# Swapping nanobody residues against an acyl carrier protein

The target is an acyl carrier protein from Anaerosolibacter carboniphilus.

Target sequence: MLRNTTIKEMIQKSFDSLYESGMIENKIIATDDTVLIGPGSELDSVAFVTLFVDIEDRLRVETNEEIYLVLNEIHDFNPKENYLTVSVLIAFIENLLDGMR

Starting nanobody, numbered sequentially along the chain: QVQLQESGGGLVQAGGSLRLSCAASGTIFSILPAGWYRQAPGKERELVAGIPPDGDTEYADSVKSRFTISRDNAKNTVYLQMNSLKPEDTAVYYCAALIRGSDWRVYWGQGTQVTVSS

Co-folded model of the target and the binder:
Amino acid sequence: MLRNTTIKEMIQKSFDSLYESGMIENKIIATDDTVLIGPGSELDSVAFVTLFVDIEDRLRVETNEEIYLVLNEIHDFNPKENYLTVSVLIAFIENLLDGMR
Amino acid sequence: QVQLQESGGGLVQAGGSLRLSCAASGTIFSILPAGWYRQAPGKERELVAGIPPDGDTEYADSVKSRFTISRDNAKNTVYLQMNSLKPEDTAVYYCAALIRGSDWRVYWGQGTQVTVSS
Repeated sequence: MLRNTTIKEMIQKSFDSLYESGMIENKIIATDDTVLIGPGSELDSVAFVTLFVDIEDRLRVETNEEIYLVLNEIHDFNPKENYLTVSVLIAFIENLLDGMR
Repeated sequence: QVQLQESGGGLVQAGGSLRLSCAASGTIFSILPAGWYRQAPGKERELVAGIPPDGDTEYADSVKSRFTISRDNAKNTVYLQMNSLKPEDTAVYYCAALIRGSDWRVYWGQGTQVTVSS
């Protein structure tokens, strides 16, 4: 349950953790247009895996549910884009959490 | 159904060595980037070593020159060779990988305990 933390703030904490650990060279700010996969992304492949591990872990702690961020389901959720942004990921997570009722 | 299983953990004296294995099973089209992570009691999980599908391996500063990550794609297995182990390396070690199978997502193992005694 995400009581006092928005999903964007959760993603920002994950980006901050990547920066503090040295996985990324520059701080990434979680904006609606921030690219996770595709042209303009600052994440290499290991950083991407680490980001998703961290986000899934934070979601599990907050909800007590096993939540997986399945890339083909995220793409099907927003098929107009050929890249993944923070806004799309937030909308996908919101939809998952709403379906848990 | 894809699963990751870690093995090779255990109790070892300081200065010793262990080799962890992470075997992926099920319907696997490809294993792309993978990483080893660890979590000690009361601490956050941290990346220990990462191996991209192409390009350079990555290591946490605390394990550089002591740990080596590698992969055997024919066996769908990722390894972590841990040499010169220290008590501060004590943690549960997890592997994670982006795997393309019936789904395309990050998979995690259940973890294997490594305990280094002084």

All structures and binding changes here are computed predictions, not laboratory measurements.

## Trial 1: G50D

What happens when the nanobody's G50, in CDR2, becomes aspartate?

Predicted binding is much weaker, so the starting design remains the parent, the design each new swap is made on. G50 only grazes target V46, and the variant has no reliable pose. A charged side chain probably fits poorly so close to a nonpolar valine.

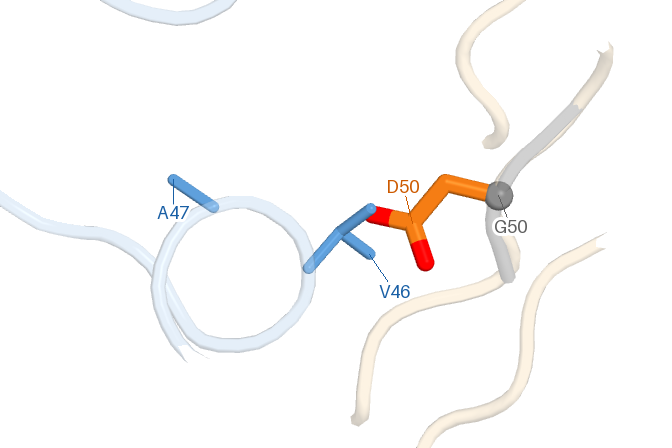
G50D on the parent's pose near target V46 and A47, with the old side chain gray, the new one orange and target residues blue. Only one of the repeated predictions is pictured each time, with dashes for its possible hydrogen bonds; the discussion ignores those that don't recur across predictions.

## Trial 2: I28T

How does I28T, a more polar residue in CDR1, affect the design?

Predicted binding is essentially unchanged, and the parent stays. Neither residue touches the target consistently, which may explain the tolerance. Elsewhere, nanobody E58 and L98 gain packing against target M23 and L71 respectively, while nanobody W108 loses its hydrogen bond to target E56.

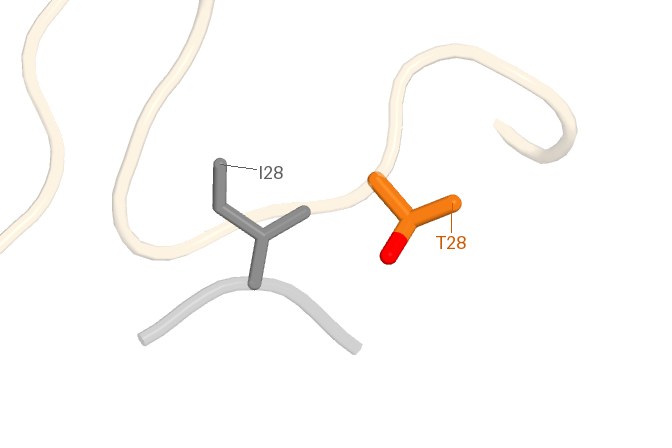
I28T, with the parent laid onto the new pose and no target residue close enough to draw.

## Trial 3: R105S

What does shortening a CDR3 arginine with R105S do?

The swap is expected to reduce affinity sharply and is dropped. R105 lies against target Y68 and V70, a reminder that arginine's long stem can pack as well as carry a charge. Serine probably cannot cover that surface, and no dependable pose emerges.

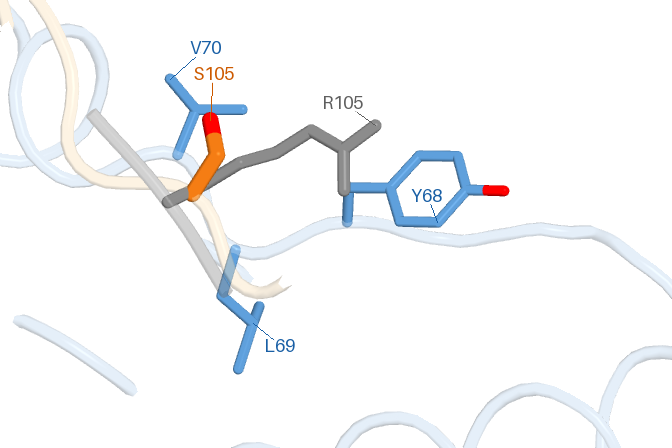
R105S on the parent's pose, near target Y68, L69 and V70.

## Trial 4: P33R

How does the design respond to P33R in CDR1?

Predicted binding is far weaker, so proline stays. Its compact ring rests on target S45, V46 and V49, whereas the arginine variant cannot be placed with confidence. A long, charged side chain seems ill suited to this close, mostly nonpolar contact.

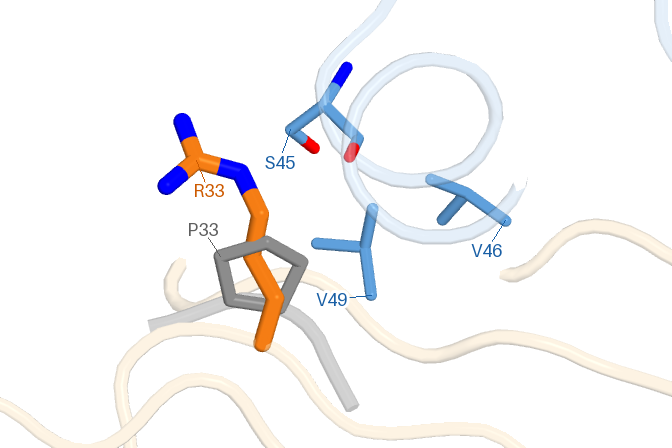
P33R beside target S45, V46 and V49.

## Trial 5: R105A

What if CDR3 position 105 takes a small nonpolar residue, through R105A?

A large loss of affinity is expected, and the parent is kept. Arginine's packing on target Y68 and V70 gives way to an uncertain pose. Alanine and serine fare alike, which suggests that serine's hydroxyl was not the problem and that both lack something arginine supplies.

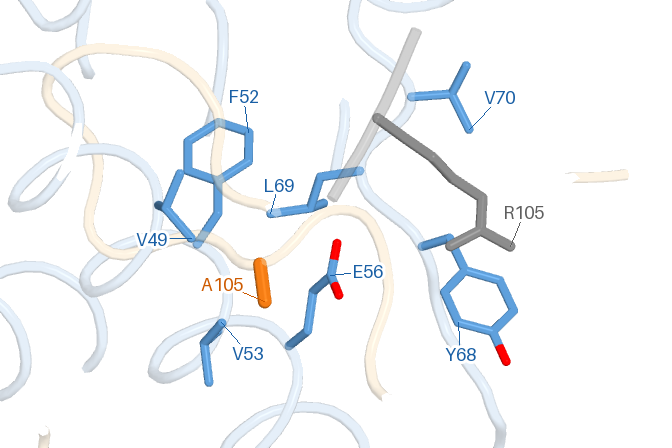
R105A on the parent's pose, with target V49, F52, V53, E56, Y68, L69 and V70.

## Trial 6: L98V

What follows from trimming one carbon off a CDR3 leucine with L98V?

Predicted binding becomes much weaker, and leucine is retained. L98 only brushes target V49 and L71, yet the valine variant has no trustworthy pose. Such light contacts do not explain so large an effect; leucine's shape may help support the loop.

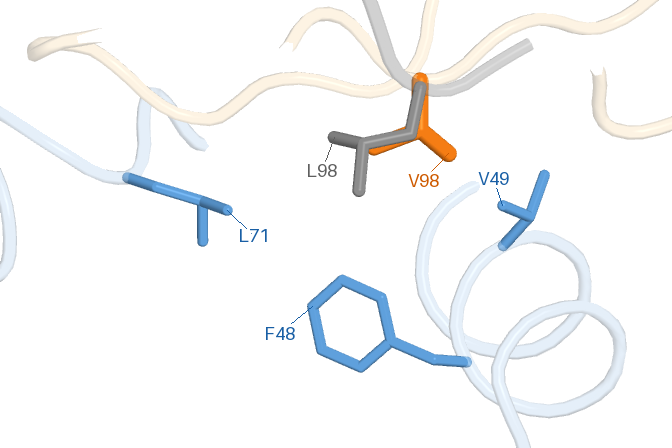
L98V on the parent's pose, near target F48, V49 and L71.

## Trial 7: R105Y

How does an aromatic ring fare in CDR3, with R105Y?

This swap is expected to reduce affinity greatly and is set aside. Tyrosine could in principle pack against target Y68 and V70 as arginine does, but the model settles on no convincing pose. Taken with serine and alanine, this suggests that bulk alone is insufficient: arginine's flexible reach or its charge may matter.

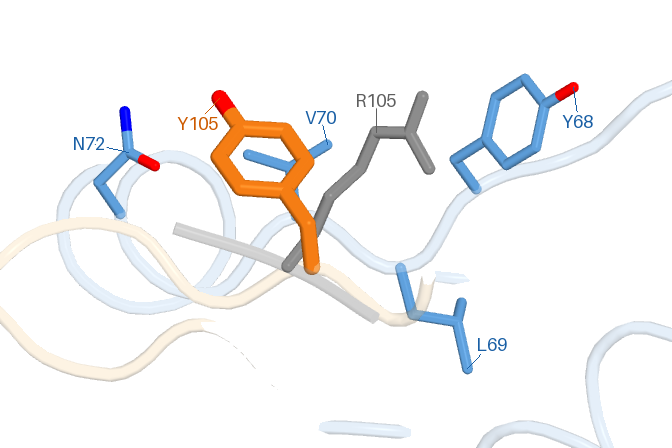
R105Y on the parent's pose, near target Y68, L69, V70 and N72.

## Trial 8: W104L

What comes of exchanging the CDR3 tryptophan for leucine in W104L?

Predicted binding is stronger, and this variant becomes the parent. W104 packs on target L71, pairs with it through a backbone hydrogen bond, and uses its backbone to bond with target N72. L104 gives up all of these and lies against D57 on a target helix.

Other nanobody residues sit differently too: L98 now packs on target T50 and V53, and P33 on target V49 and T50. The gain may therefore come from a better overall seating along the helix, more than from leucine's own contact.

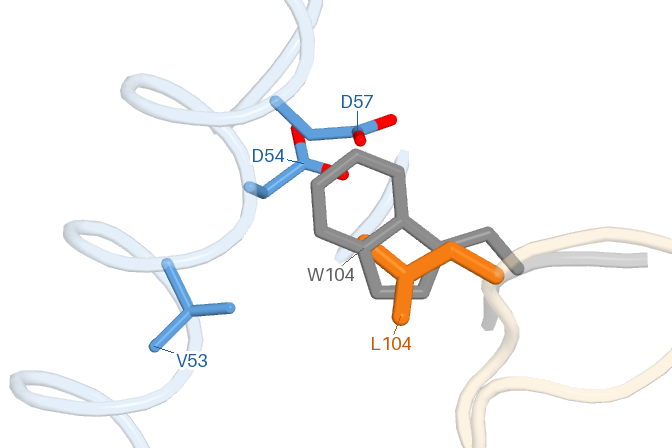
W104L near target V53, D54 and D57, with the previous parent laid onto the new pose.

## Trial 9: A34L

What is the effect of enlarging a CDR1 side chain with A34L?

Affinity is expected to fall steeply, so the W104L parent stands. A34 makes only glancing contact with target V46, and with leucine the pose becomes unreliable. Light contact need not mean spare room: leucine may crowd either the target or the nanobody's own fold.

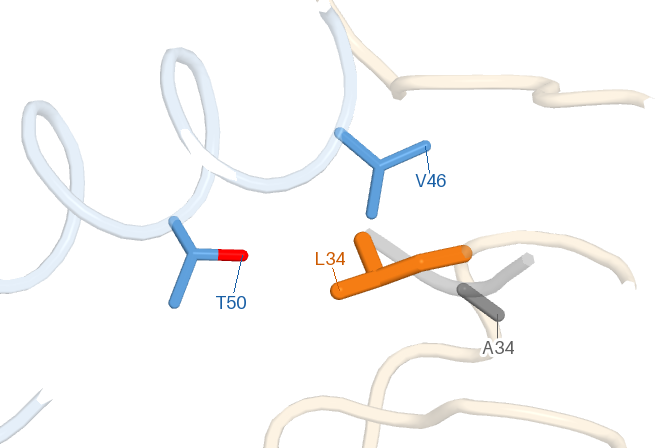
A34L beside target V46 and T50.

## Trial 10: S102D

What does a negative charge do in CDR3, introduced by S102D?

Predicted binding is weaker, and serine stays. Neither residue holds a steady contact with the target, so the contacts leave this result unexplained. Longer-range repulsion from acidic target residues, or a change in loop shape, is possible.

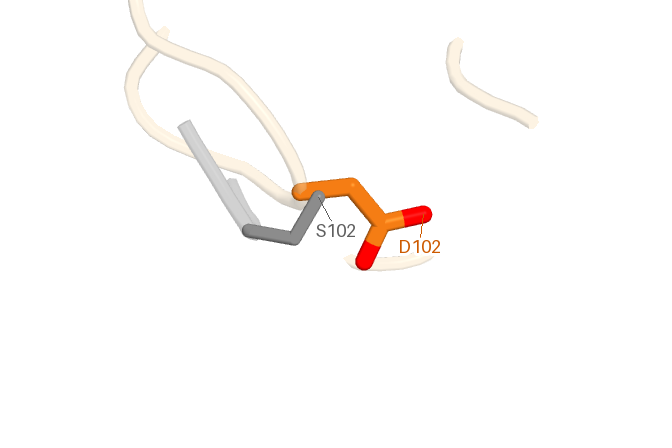
S102D, with the parent laid onto the new pose and no target residue within drawing range.

## Trial 11: L98Y

How does L98Y, a larger side chain in CDR3, compare with the parent?

It is expected to reduce affinity severely and is not kept. L98 now nestles against target T50 and V53, while the tyrosine variant lacks a credible pose. Since the smaller valine also fares poorly in the starting design, this position seems to need leucine's particular size and shape.

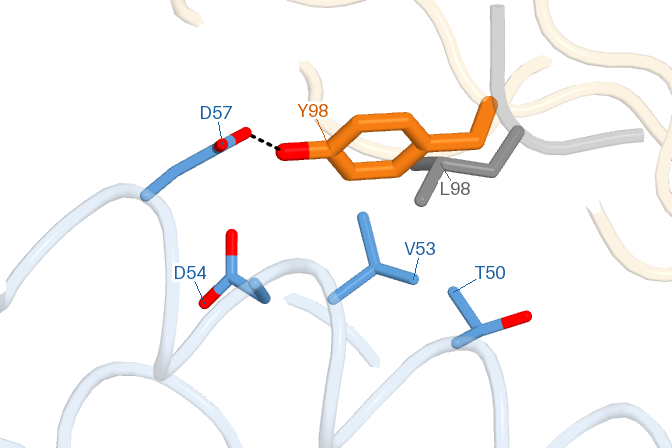
L98Y beside target T50, V53, D54 and D57.

## Trial 12: L104N

What happens with L104N, which puts a polar residue of similar size in CDR3?

Predicted binding is much weaker, and leucine remains. N104 leaves target D57 to form a backbone-to-backbone hydrogen bond with target L71 and a hydrogen bond with target N72, much as tryptophan did. Nanobody L47 also loses its packing on target V46. The new hydrogen bonds apparently cannot make up for leaving the arrangement that leucine supports.

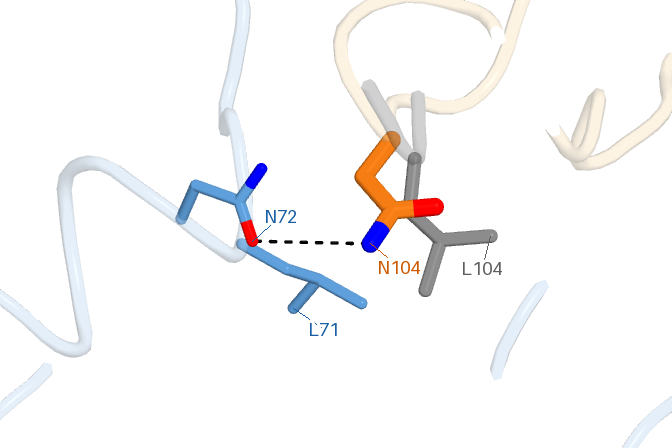
L104N near target L71 and N72, with the parent laid onto the new pose.

## Trial 13: G50R

How does a positive charge fare in CDR2, with G50R?

A sharp reduction in affinity is expected, so glycine is kept. G50 still just skims target V46, and arginine leaves the pose unresolved. Both charges now give large predicted losses here, which points to a lack of room or a dislike of buried charge, whatever its sign.

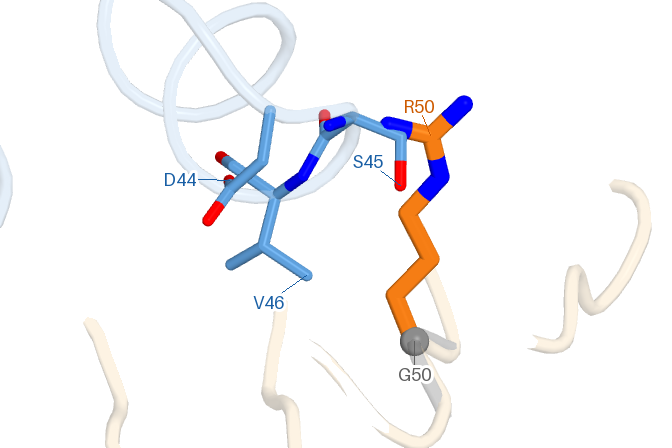
G50R on the parent's pose, near target D44, S45 and V46.

## Trial 14: P33D

What does P33D, a short acidic residue in CDR1, do to the design?

Predicted binding is far weaker, and the parent is unchanged. P33 packs against target V49 and T50, but the aspartate variant finds no firm pose. Aspartate is much smaller than the arginine tried earlier, so the shared problem is plausibly the cost of stripping water from a charge beside valine.

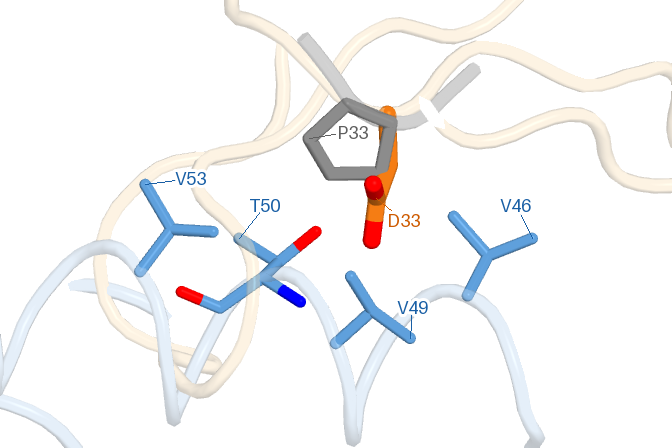
P33D on the parent's pose, near target V46, V49, T50 and V53.

## Trial 15: P33V

What if the same CDR1 proline is exchanged for valine, in P33V?

The swap is expected to enhance affinity, and it joins W104L in the new parent. Where proline touches target V49 and T50, valine packs on V49 alone. The pose shifts, and nanobody P52 in CDR2 comes to rest on that valine as well. V33 keeps the site compact and nonpolar while lifting proline's backbone restraint, which may let the two loops settle around target V49.

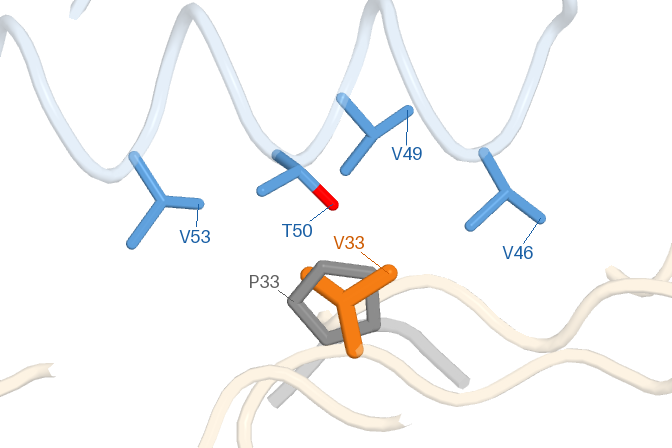
P33V beside target V46, V49, T50 and V53.

## Trial 16: G35D

How does the design take G35D, at the end of CDR1?

Predicted binding drops a long way, and the swap is discarded. G35 makes faint contact with target V46, and the aspartate variant yields no reliable pose. As at nanobody positions 34 and 50, the small residue may be what leaves space for that valine, and burying a charge would add a further cost.

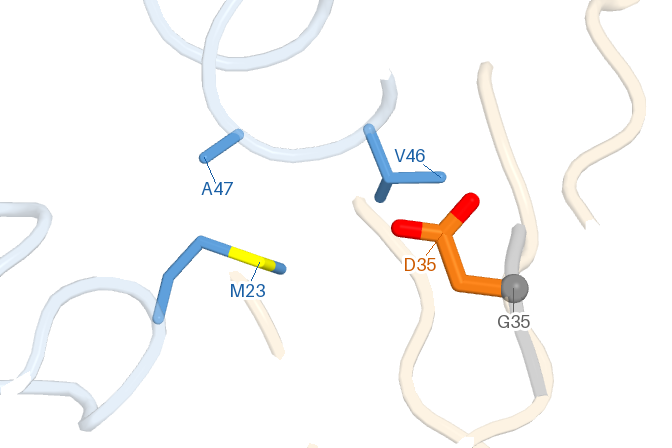
G35D on the parent's pose, near target M23, V46 and A47.

## Trial 17: L104E

What results from placing glutamate in CDR3 with L104E?

Affinity is expected to be greatly reduced, so the parent stays. The nanobody adopts a different pose, trading leucine's packing on target D57 for a backbone hydrogen bond between E104 and target L71. Repulsion from D57 could contribute, but neutral asparagine and tryptophan also pair with L71. The broader explanation may be that the helix site favors a medium-sized aliphatic side chain.

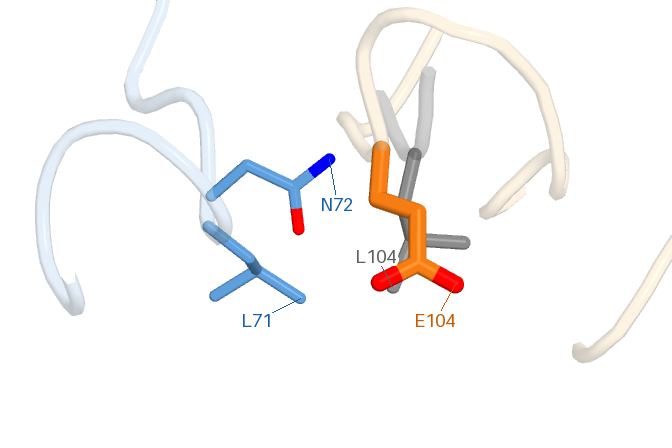
L104E near target L71 and N72, with the parent laid onto the new pose.

## Trial 18: L104I

How does leucine's isomer compare in CDR3, through L104I?

Predicted binding is weaker, and leucine is retained. I104 packs on target V53 instead of D57. Nanobody V33, R45 and W108 gain packing on target V46, E25 and M23 respectively, but nanobody P52 loses target V49. Nanobody R100 also loses its salt bridge to target D57, though it escapes the like charge of target R60. Isoleucine branches closer to the backbone, which may nudge the loop enough to trade useful contacts for less valuable ones.

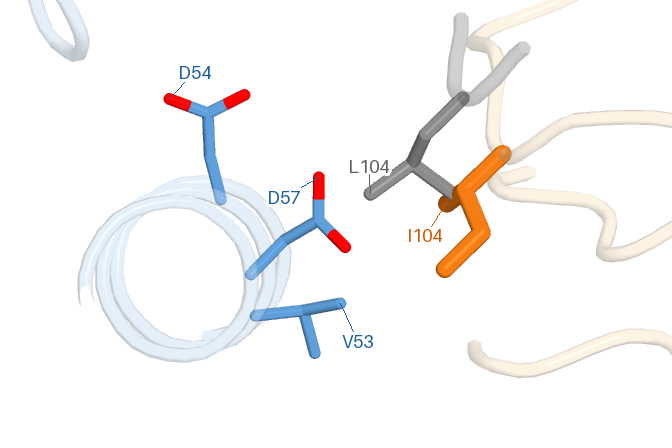
L104I beside target V53, D54 and D57.

## The resulting design

The best design carries W104L and P33V. Its predicted binding is much stronger than that of the starting nanobody, and its interface is modelled with confidence.

Final sequence: QVQLQESGGGLVQAGGSLRLSCAASGTIFSILVAGWYRQAPGKERELVAGIPPDGDTEYADSVKSRFTISRDNAKNTVYLQMNSLKPEDTAVYYCAALIRGSDLRVYWGQGTQVTVSS

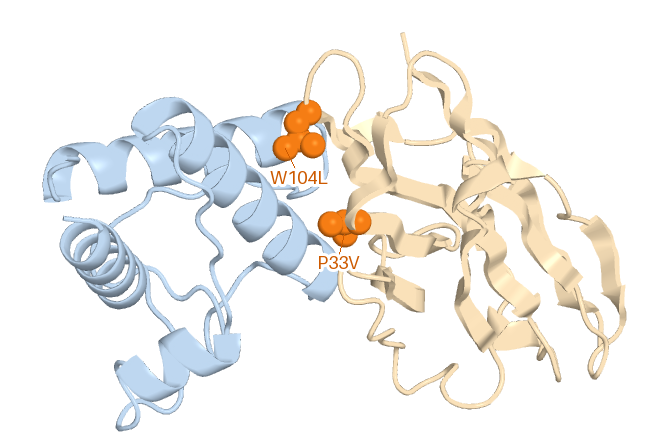
The whole final complex, with the target pale blue, the nanobody pale orange and side chains that differ from the start as orange spheres.

## What this target wants from a binder

The predictions favor nonpolar packing along the target helix bearing V46, V49, T50 and V53. Nanobody V33, P52 and P53 gather on target V49, nanobody L32 and L98 cover target V53, and L98 also meets target T50. Position 33 does best with a compact nonpolar residue, and position 98 with leucine. Farther along the helix, target D57 takes both the packing of nanobody L104 and a salt bridge from nanobody R100, although target R60 puts a like charge nearby. At position 104, leucine is favored over tryptophan, isoleucine, asparagine and glutamate.

Other contacts border this core, though no swap tests them directly. Nanobody Y37 and E58 hydrogen-bond to target D44 and S45 respectively, and nanobody L47 packs on target D44 and V46. Nanobody V106 rests on target S21 and M23, while nanobody W108 and R45 bond to the backbone of target S21 and G22 respectively.

The predictions favor keeping nanobody A34, G35 and G50 small near target V46, and avoiding charge at positions 33, 35 and 50 and aspartate at 102. Arginine is the safest choice at 105, although it is tested only in the starting design and has no clear target contact in the final one. Hydrogen bonds from position 104 to target L71 and N72 are not worth pursuing, since every variant that makes them has weaker predicted binding than its leucine counterpart.